# Tuning a minibinder against a Burkholderiales PAAR domain-containing protein

Target sequence: MSDNYTAPIAVLGNRTTHGGKIITATAGLTIDGRNVARVGDKVMCPEHGEVFITDGGAATIEGRRLARHGSTTSCGATIIVDGGGPSL

Starting 94-residue minibinder: SALNLALALDSKGNPVILLPVPGKKKKGKPTYVAYSIPFSPNGSKKEKKAAAKEVKKIAKKHKKGKPPPFEFDPNDPEGRKNIEAIKELMKYLQ

This is the structural model for those sequences.
């Protein structure tokens, strides 16, 4: 049961452990009015400037994994999704 | 089959149906709403049958929408979890 849980998807505006936030969402997917981010989307990091998402979950759109809680950025930050939502 | 399912899981592992909003697009892109279905793969048979009945009802109302275009890799352990949850639900949708 608990092993089936996955991390919720990340969307435009989600924060990172460096205090950054996701600033683009190119997946072409909107769920409950929120734009889903994927690997390669941009993050503005106060420590490192504009960086990008490097990791995602199991679902892909056009070969790029959708971002989720726990996804990493190129500056080593981790995406935080604190509101729940679907996991992909 | 008449099922137009786009399946995700919520943070508890319950199926989430992603349904297109009829007639609405943002910049030419379809938008979706999420419906969490109380369907645990480890739940009782009665609960699973009830959840499947609700899924069928919802699916009939949204026959003309397109599912989201994402895919799961069956060789990825997390992708397999999603596929397995779908398979369990499908047992009750026949």
């Amino acid at each position: 049961m608990s092993d089936n849980y996955t991390a919720p998807i990340a969307v435009l505006g989600n924060r990172t452990t460096h205090g950054g936030k996701i600033i683009t969402a190119t997946a072409g997917l909107t769920i409950d009015g929120r734009n889903v981010a994927r690997v390669g989307d941009k993050v503005m990091c106060p420590e490192h400037g504009e960086v990008f998402i490097t990791d995602g979950g199991a679902a892909t759109i056009e070969g790029r994994r959708l971002a989720r809680h726990g996804s990493t950025t190129s500056c080593g930050a981790t995406i935080i999704v604190d509101g729940g939502g679907p996991s992909l | 089959s008449a099922l137009n399912l786009a399946l995700a899981l919520d943070s508890k592992g319950n199926p989430v149906i992603l349904l297109p909003v009829p007639g609405k697009k943002k910049k030419g892109k379809p938008t979706y709403v999420a419906y969490s279905i109380p369907f645990s793969p480890n739940g009782s048979k009665k609960e699973k049958k009830a959840a499947a009945k609700e899924v069928k009802k919802i699916a009939k109302k949204h026959k003309k929408g397109k599912p989201p275009p994402f895919e799961f890799d069956p060789n990825d352990p997390e992708g397999r979890k999603n596929i397995e949850a779908i398979k369990e639900l499908m047992k009750y949708l026949q």

The site on this PAAR domain-containing protein included the target's Leu29–Asp32 loop, its Ala59–Ile61 strand, nearby Arg65 and Arg68, and its Pro86–Leu88 tail. The starting binder, the first lead, met them with its strands and its acidic Asp76 and Glu78. Below, residues belong to the binder unless marked as the target's.

All structures and binding outcomes here were computed, and none was measured experimentally.

## Round 1: Leu18Lys, Ala34Arg

The predicted binding outcome for Leu18Lys with Ala34Arg, compared with the starting design, was a loss. Leu18 had rested against target Ile31, and Ala34's backbone had hydrogen-bonded to target Asp32. The variant could not be placed reliably, but long, charged side chains plausibly suited this nonpolar patch poorly.

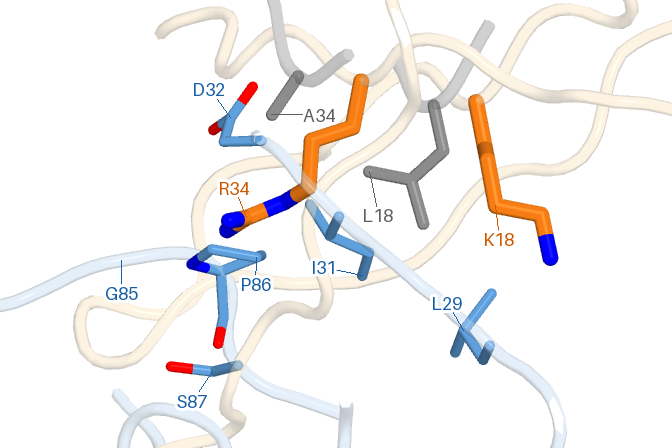
Leu18Lys and Ala34Arg are overlaid on the earlier pose near target Ile31 and Asp32, with old side chains gray, new ones orange and target residues blue. Throughout, dashed lines are the polar contacts of just the one model drawn; the discussion ignores those that don't recur across predictions.

## Round 2: Tyr32Ser, Phe70Asn

Built from the current lead, the Tyr32Ser and Phe70Asn variant was the weaker predicted binder. Tyr32 had covered target Leu29, while Phe70 had met target Ala59, Ile61 and Leu88. No dependable pose emerged; small polar groups probably could not replace the aromatic surfaces.

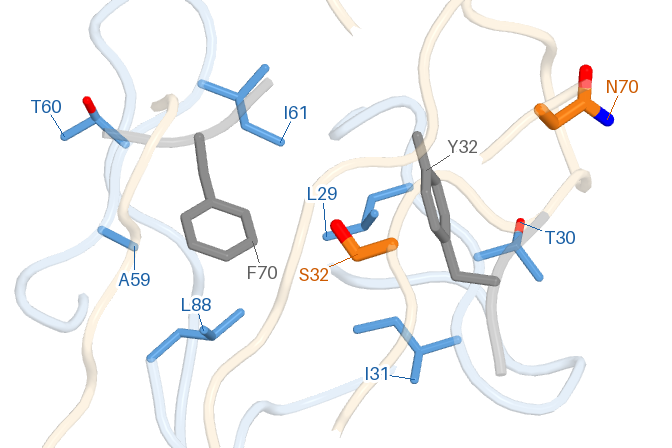
Tyr32Ser and Phe70Asn are overlaid on the earlier pose beside target Leu29, Ala59 and Ile61.

## Round 3: Ala8Ser, Lys81Ala

For Ala8Ser with Lys81Ala versus the current lead, the predicted advantage went to the variant. On the first strand, Ser8 kept alanine's contact with target Leu88 and added a hydrogen bond to the backbone of target Ser87. Helical Lys81 had only grazed target Asp3 and Tyr5, and alanine made no lasting contact. The new hydroxyl may have helped, though neither swap was tested alone. Both were carried forward.

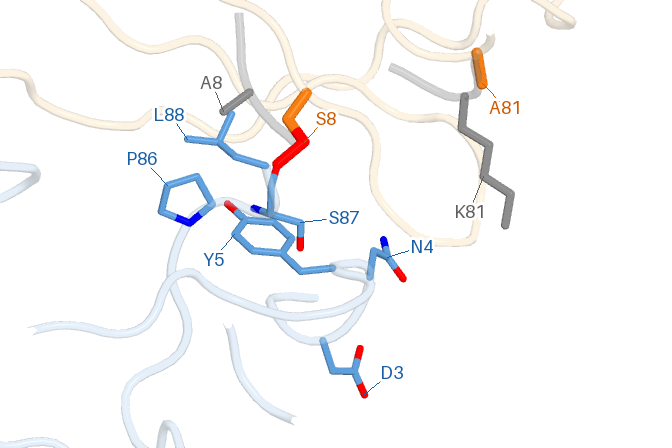
Ala8Ser and Lys81Ala appear with target Asp3, Tyr5, Ser87 and Leu88.

## Round 4: Asp10Gln, Tyr32Met

Relative to the current lead, Asp10Gln with Tyr32Met was a predicted loss. Asp10 had merely brushed target Thr6, whereas Tyr32 had lain against target Leu29 and paired its backbone with that loop. The variant's placement was uncertain, but flexible methionine may have supported this pairing less well than a ring.

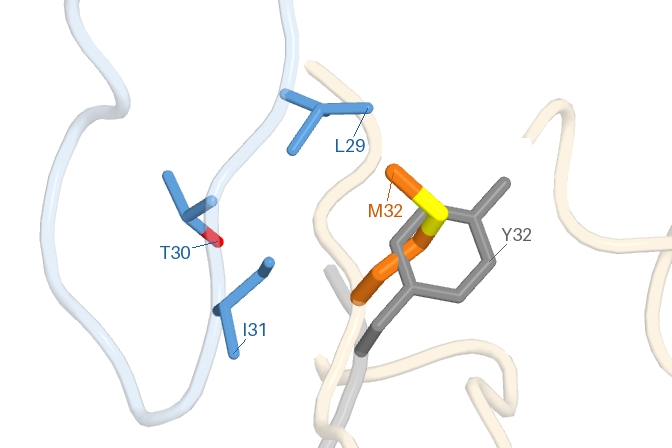
Tyr32Met is overlaid on the earlier pose near target Leu29, Thr30 and Ile31.

## Round 5: Leu9His, Pro20Leu, Val33Thr

The Leu9His, Pro20Leu and Val33Thr variant was predicted to bind more strongly than the current lead. Where Leu9 had made only glancing contact, histidine lay against target Tyr5 and Thr6 and hydrogen-bonded to the latter. Leu20 reached target Ile31, which Leu18 released, while Thr33 stayed marginal, like valine. Leucine generally suits a strand better than proline, which may have contributed. All three swaps were kept.

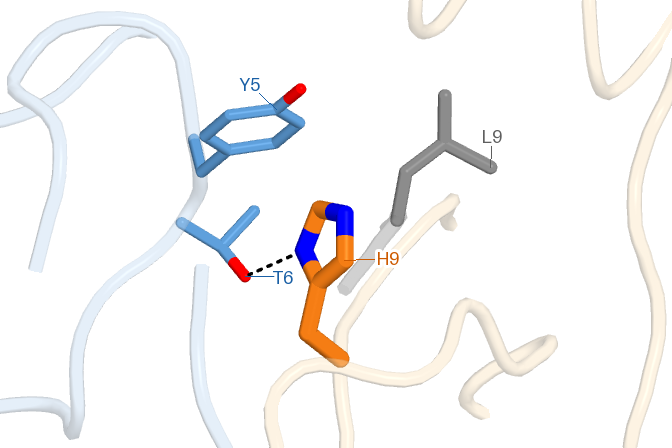
Leu9His appears beside target Tyr5 and Thr6, with the old binder overlaid on the new pose.

## Round 6: Lys26Gln, Phe70Tyr, Asp76Ser

Against Lys26Gln, Phe70Tyr and Asp76Ser, the current lead held a large predicted advantage. Lys26 had been peripheral, but Ser76 removed the charge that paired with target Arg65, and Tyr70 added a hydroxyl to a ring that had faced nonpolar residues. Either could have hurt; without a trustworthy pose, the cause remained open.

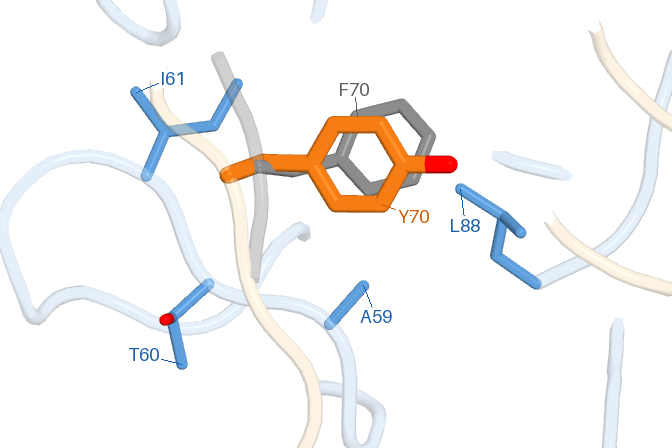
Phe70Tyr is shown with target Ala59, Ile61 and Leu88.

## Round 7: His9Ser, Tyr32Phe

The computed outcome for His9Ser with Tyr32Phe was a loss against the current lead. Ser9 traded histidine's contacts with target Tyr5 and Thr6 for a backbone bond to target Ser87. Phe32 still covered target Leu29, but its backbone bonded to target Gly28 in place of target Asp32. These exchanges did not reveal which swap was costly.

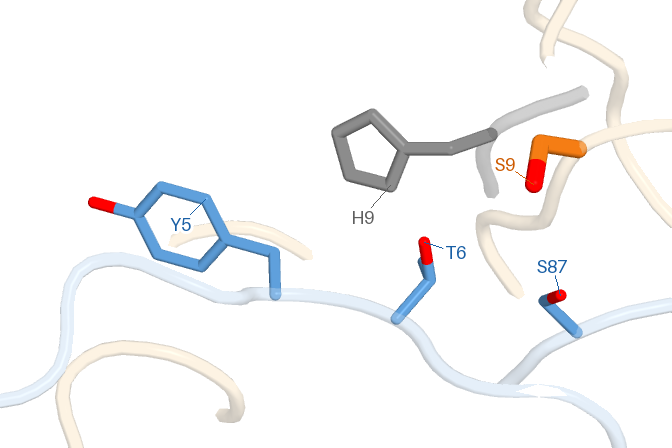
His9Ser is shown with target Tyr5, Thr6 and Ser87.

## Round 8: Ser8Thr, Glu78Ser

Made from the current lead, the Ser8Thr and Glu78Ser variant was a far weaker predicted binder. Thr8 preserved the bond to target Ser87. Ser78 gave up the salt bridge to target Arg68 and engaged target Tyr5, which His9 lost as the binder shifted. Removing the charge may have loosened an anchor.

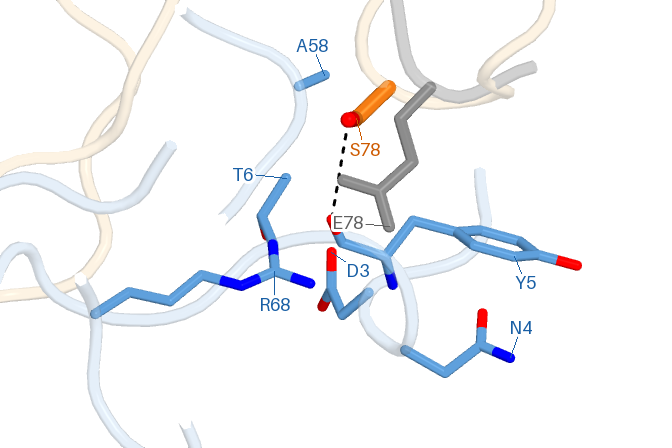
Glu78Ser appears with target Tyr5, Ala58 and Arg68.

## Round 9: His9Ser, Lys26Asp, Thr33Asn

His9Ser, Lys26Asp and Thr33Asn versus the current lead was a predicted tie, so the lead stayed. Ser9 again bonded to target Ser87, while positions 26 and 33 offered little contact before or after. In a shifted pose, the backbones of Tyr32 and Ala34 gained bonds to target Gly28 and Thr30, respectively, perhaps offsetting histidine's lost contacts.

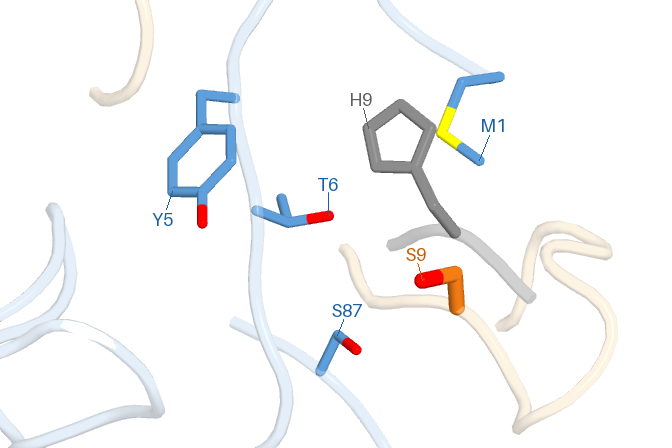
His9Ser appears with target Met1, Tyr5, Thr6 and Ser87.

## Round 10: Glu71Ile, Asp76Tyr

Compared with the current lead, Glu71Ile with Asp76Tyr brought a loss in modelled binding. Ile71 retained the backbone pairing with target Thr60. Tyr76 leaned against target Gly57, Ala58 and Arg65, and the binder moved, costing His9 its bonds to target Thr6. The ring's packing apparently did not replace aspartate's salt bridge.

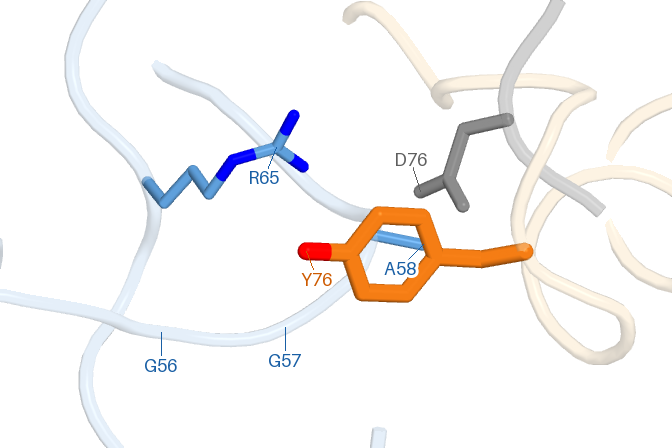
Asp76Tyr is shown with target Gly57, Ala58 and Arg65.

## Round 11: Leu18Arg, Glu71Arg

The Leu18Arg and Glu71Arg variant was predicted to bind far more weakly than the current lead. Leu18 had nestled against target Pro86 and Leu88, but arginine only skimmed target Gly85. Arg71 kept part of the bonding to target Thr60. As with lysine earlier, a charge at the nonpolar position 18 was a likely liability.

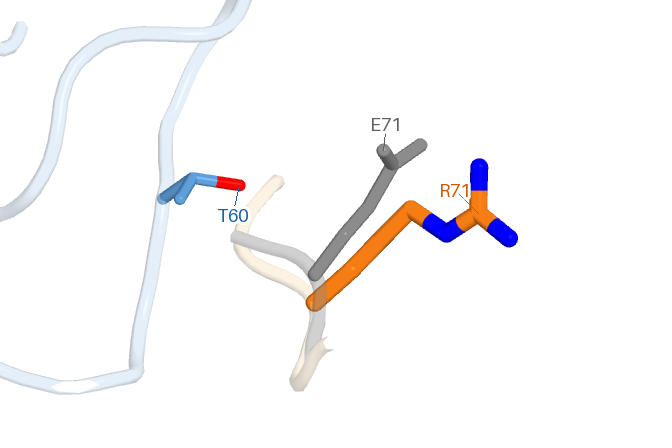
Glu71Arg is shown beside target Thr60.

## Round 12: Leu18Phe, Phe70Gln, Glu71Arg

For Leu18Phe, Phe70Gln and Glu71Arg versus the current lead, the prediction heavily favored the lead. Phe18 reached further, to target Ile9, Leu29 and Ile31, but in the altered pose Gln70 lost target Ile61 and Leu88, and Arg71 left target Thr60. Extra nonpolar contact seemingly could not compensate for loosening the binder's fourth strand.

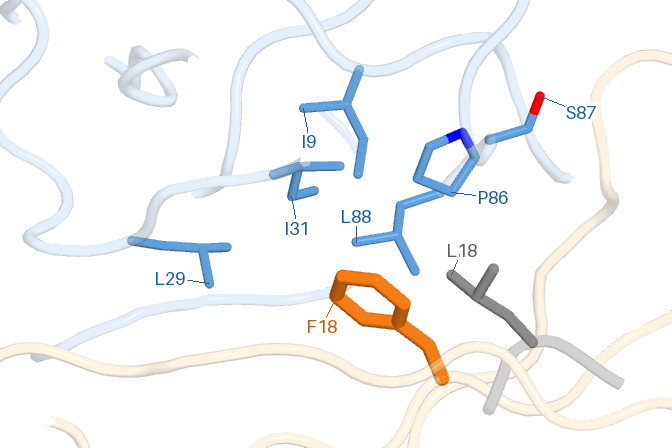
Leu18Phe appears among target Ile9, Leu29, Ile31, Pro86 and Leu88.

## Round 13: Pro68Val, Asn82Gln

The predicted outcome for Pro68Val with Asn82Gln was a gain over the current lead. Neither loop position 68 nor helical position 82 consistently touched the target before or after, so the effect was presumably indirect. The binder resettled, with His9 leaving target Tyr5 and Thr6 to pair with target Ser87, Ser11 meeting target Gly84, and Leu20 meeting target Leu29. Both swaps were carried forward.

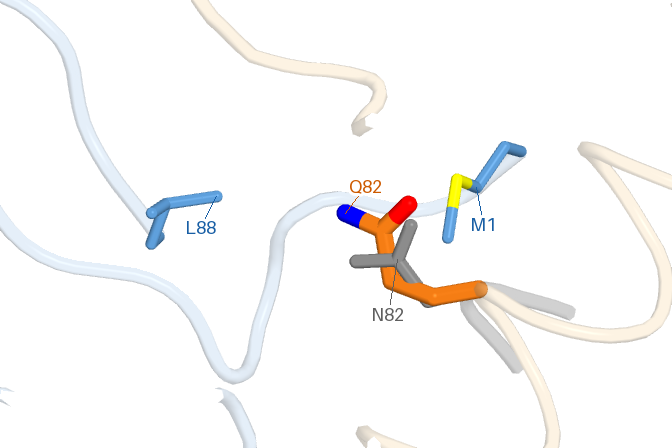
Asn82Gln is shown with target Met1 and Leu88.

## Round 14: Thr33Val, Gln82Asn

Derived from the current lead, the Thr33Val and Gln82Asn variant was the weaker modelled binder. Thr33 had by now formed a hydrogen bond to the backbone of target Thr30, which similarly shaped valine, lacking a hydroxyl, could not keep. That offered a plausible cause, although the reversal at position 82, still out of contact, may also have mattered.

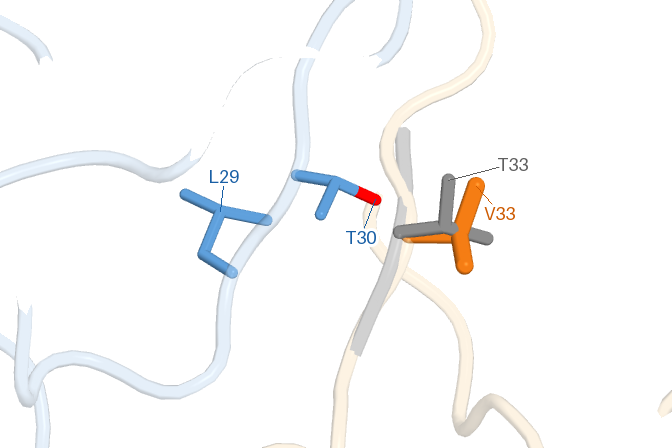
Thr33Val appears beside target Leu29 and Thr30.

## Round 15: His9Leu, Gly23Ala

His9Leu with Gly23Ala took the predicted advantage over the current lead. Leu9 kept the pairing with target Ser87 and added further backbone bonding to it. Position 23 stayed off the interface, where alanine may have stiffened its loop. Histidine had already lost its side-chain partners, which could explain why it had become dispensable. Both swaps were kept.

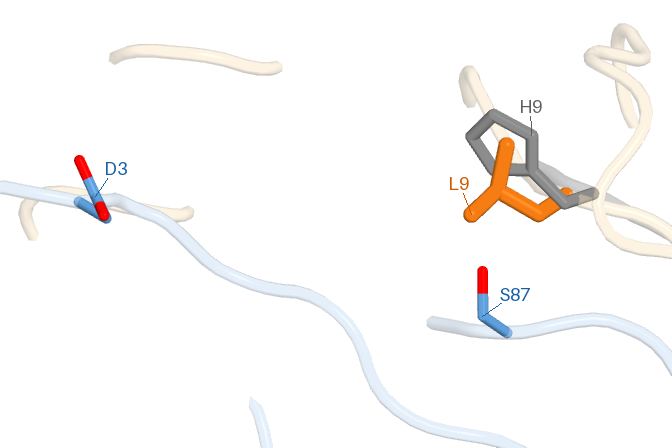
His9Leu is shown with target Asp3 and Ser87.

## Round 16: Val55Ile, Lys87Glu

Set against the current lead, Val55Ile with Lys87Glu was a predicted wash and was not kept. Both helical positions remained outside the interface, and a new contact between Ser11 and target Gly85 brought no evident benefit.

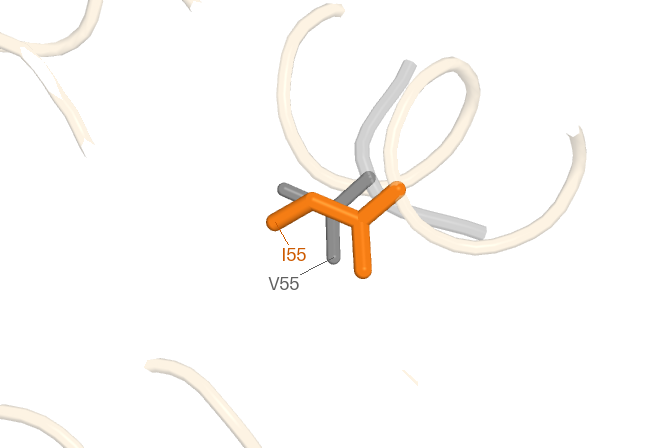
Val55Ile is shown with no target residue close enough to draw.

## Round 17: Pro30Asn, Lys87Glu, Glu88Lys

The Pro30Asn, Lys87Glu and Glu88Lys variant was predicted to bind neither more strongly nor more weakly than the current lead, which stayed. Asn30 gained only a faint touch on target Gly28, and the helical charge reversals found no target partner.

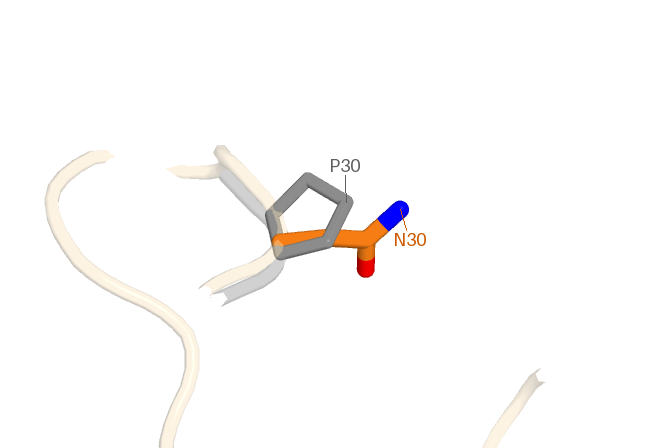
Pro30Asn appears with no target residue near enough to draw.

## The final design

The best design came from round 15 and was predicted to bind far better than the start. It carried Ala8Ser, Pro20Leu, Gly23Ala, Val33Thr, Pro68Val, Lys81Ala and Asn82Gln, with position 9 back at leucine.

Final sequence: SALNLALSLDSKGNPVILLLVPAKKKKGKPTYTAYSIPFSPNGSKKEKKAAAKEVKKIAKKHKKGKPVPFEFDPNDPEGRAQIEAIKELMKYLQ

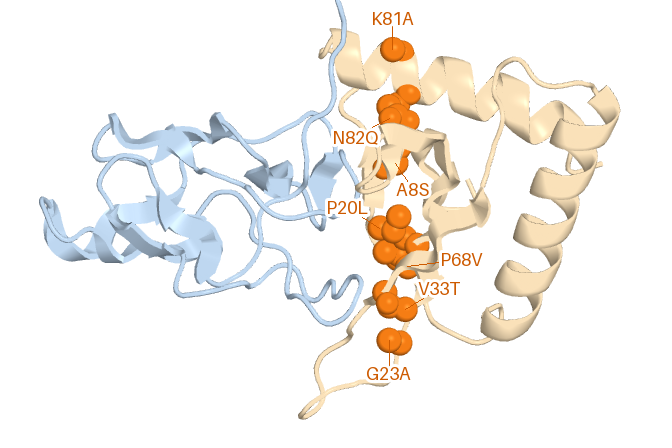
The final complex shows the target in pale blue and the binder in pale orange, with side chains that differ from the start as orange spheres.

## What this target wants

The predictions favored backbone pairing along the target's exposed edges: Leu9 with target Ser87, Tyr32 with target Gly28 and Thr30, and Pro69, Glu71 and Asp73 with target Glu62, Thr60 and Ala58, respectively. Small hydroxyl side chains at positions 8 and 33 added bonds to the target's backbone.

Around this framework, they favored leucines at 18 and 20, against the target's tail and its Leu29, and aromatic Tyr32, Phe70 and Phe72 over the target's Leu29, Ala59 and Ile61. Acidic Asp73 and Asp76 matched target Arg65, and Glu78 matched target Arg68.

They disfavored variants that put positive charge at 18, made 70 more polar, replaced Tyr32, or removed the acid at 76 or 78. Because every round combined swaps, these preferences for individual positions remained inferences.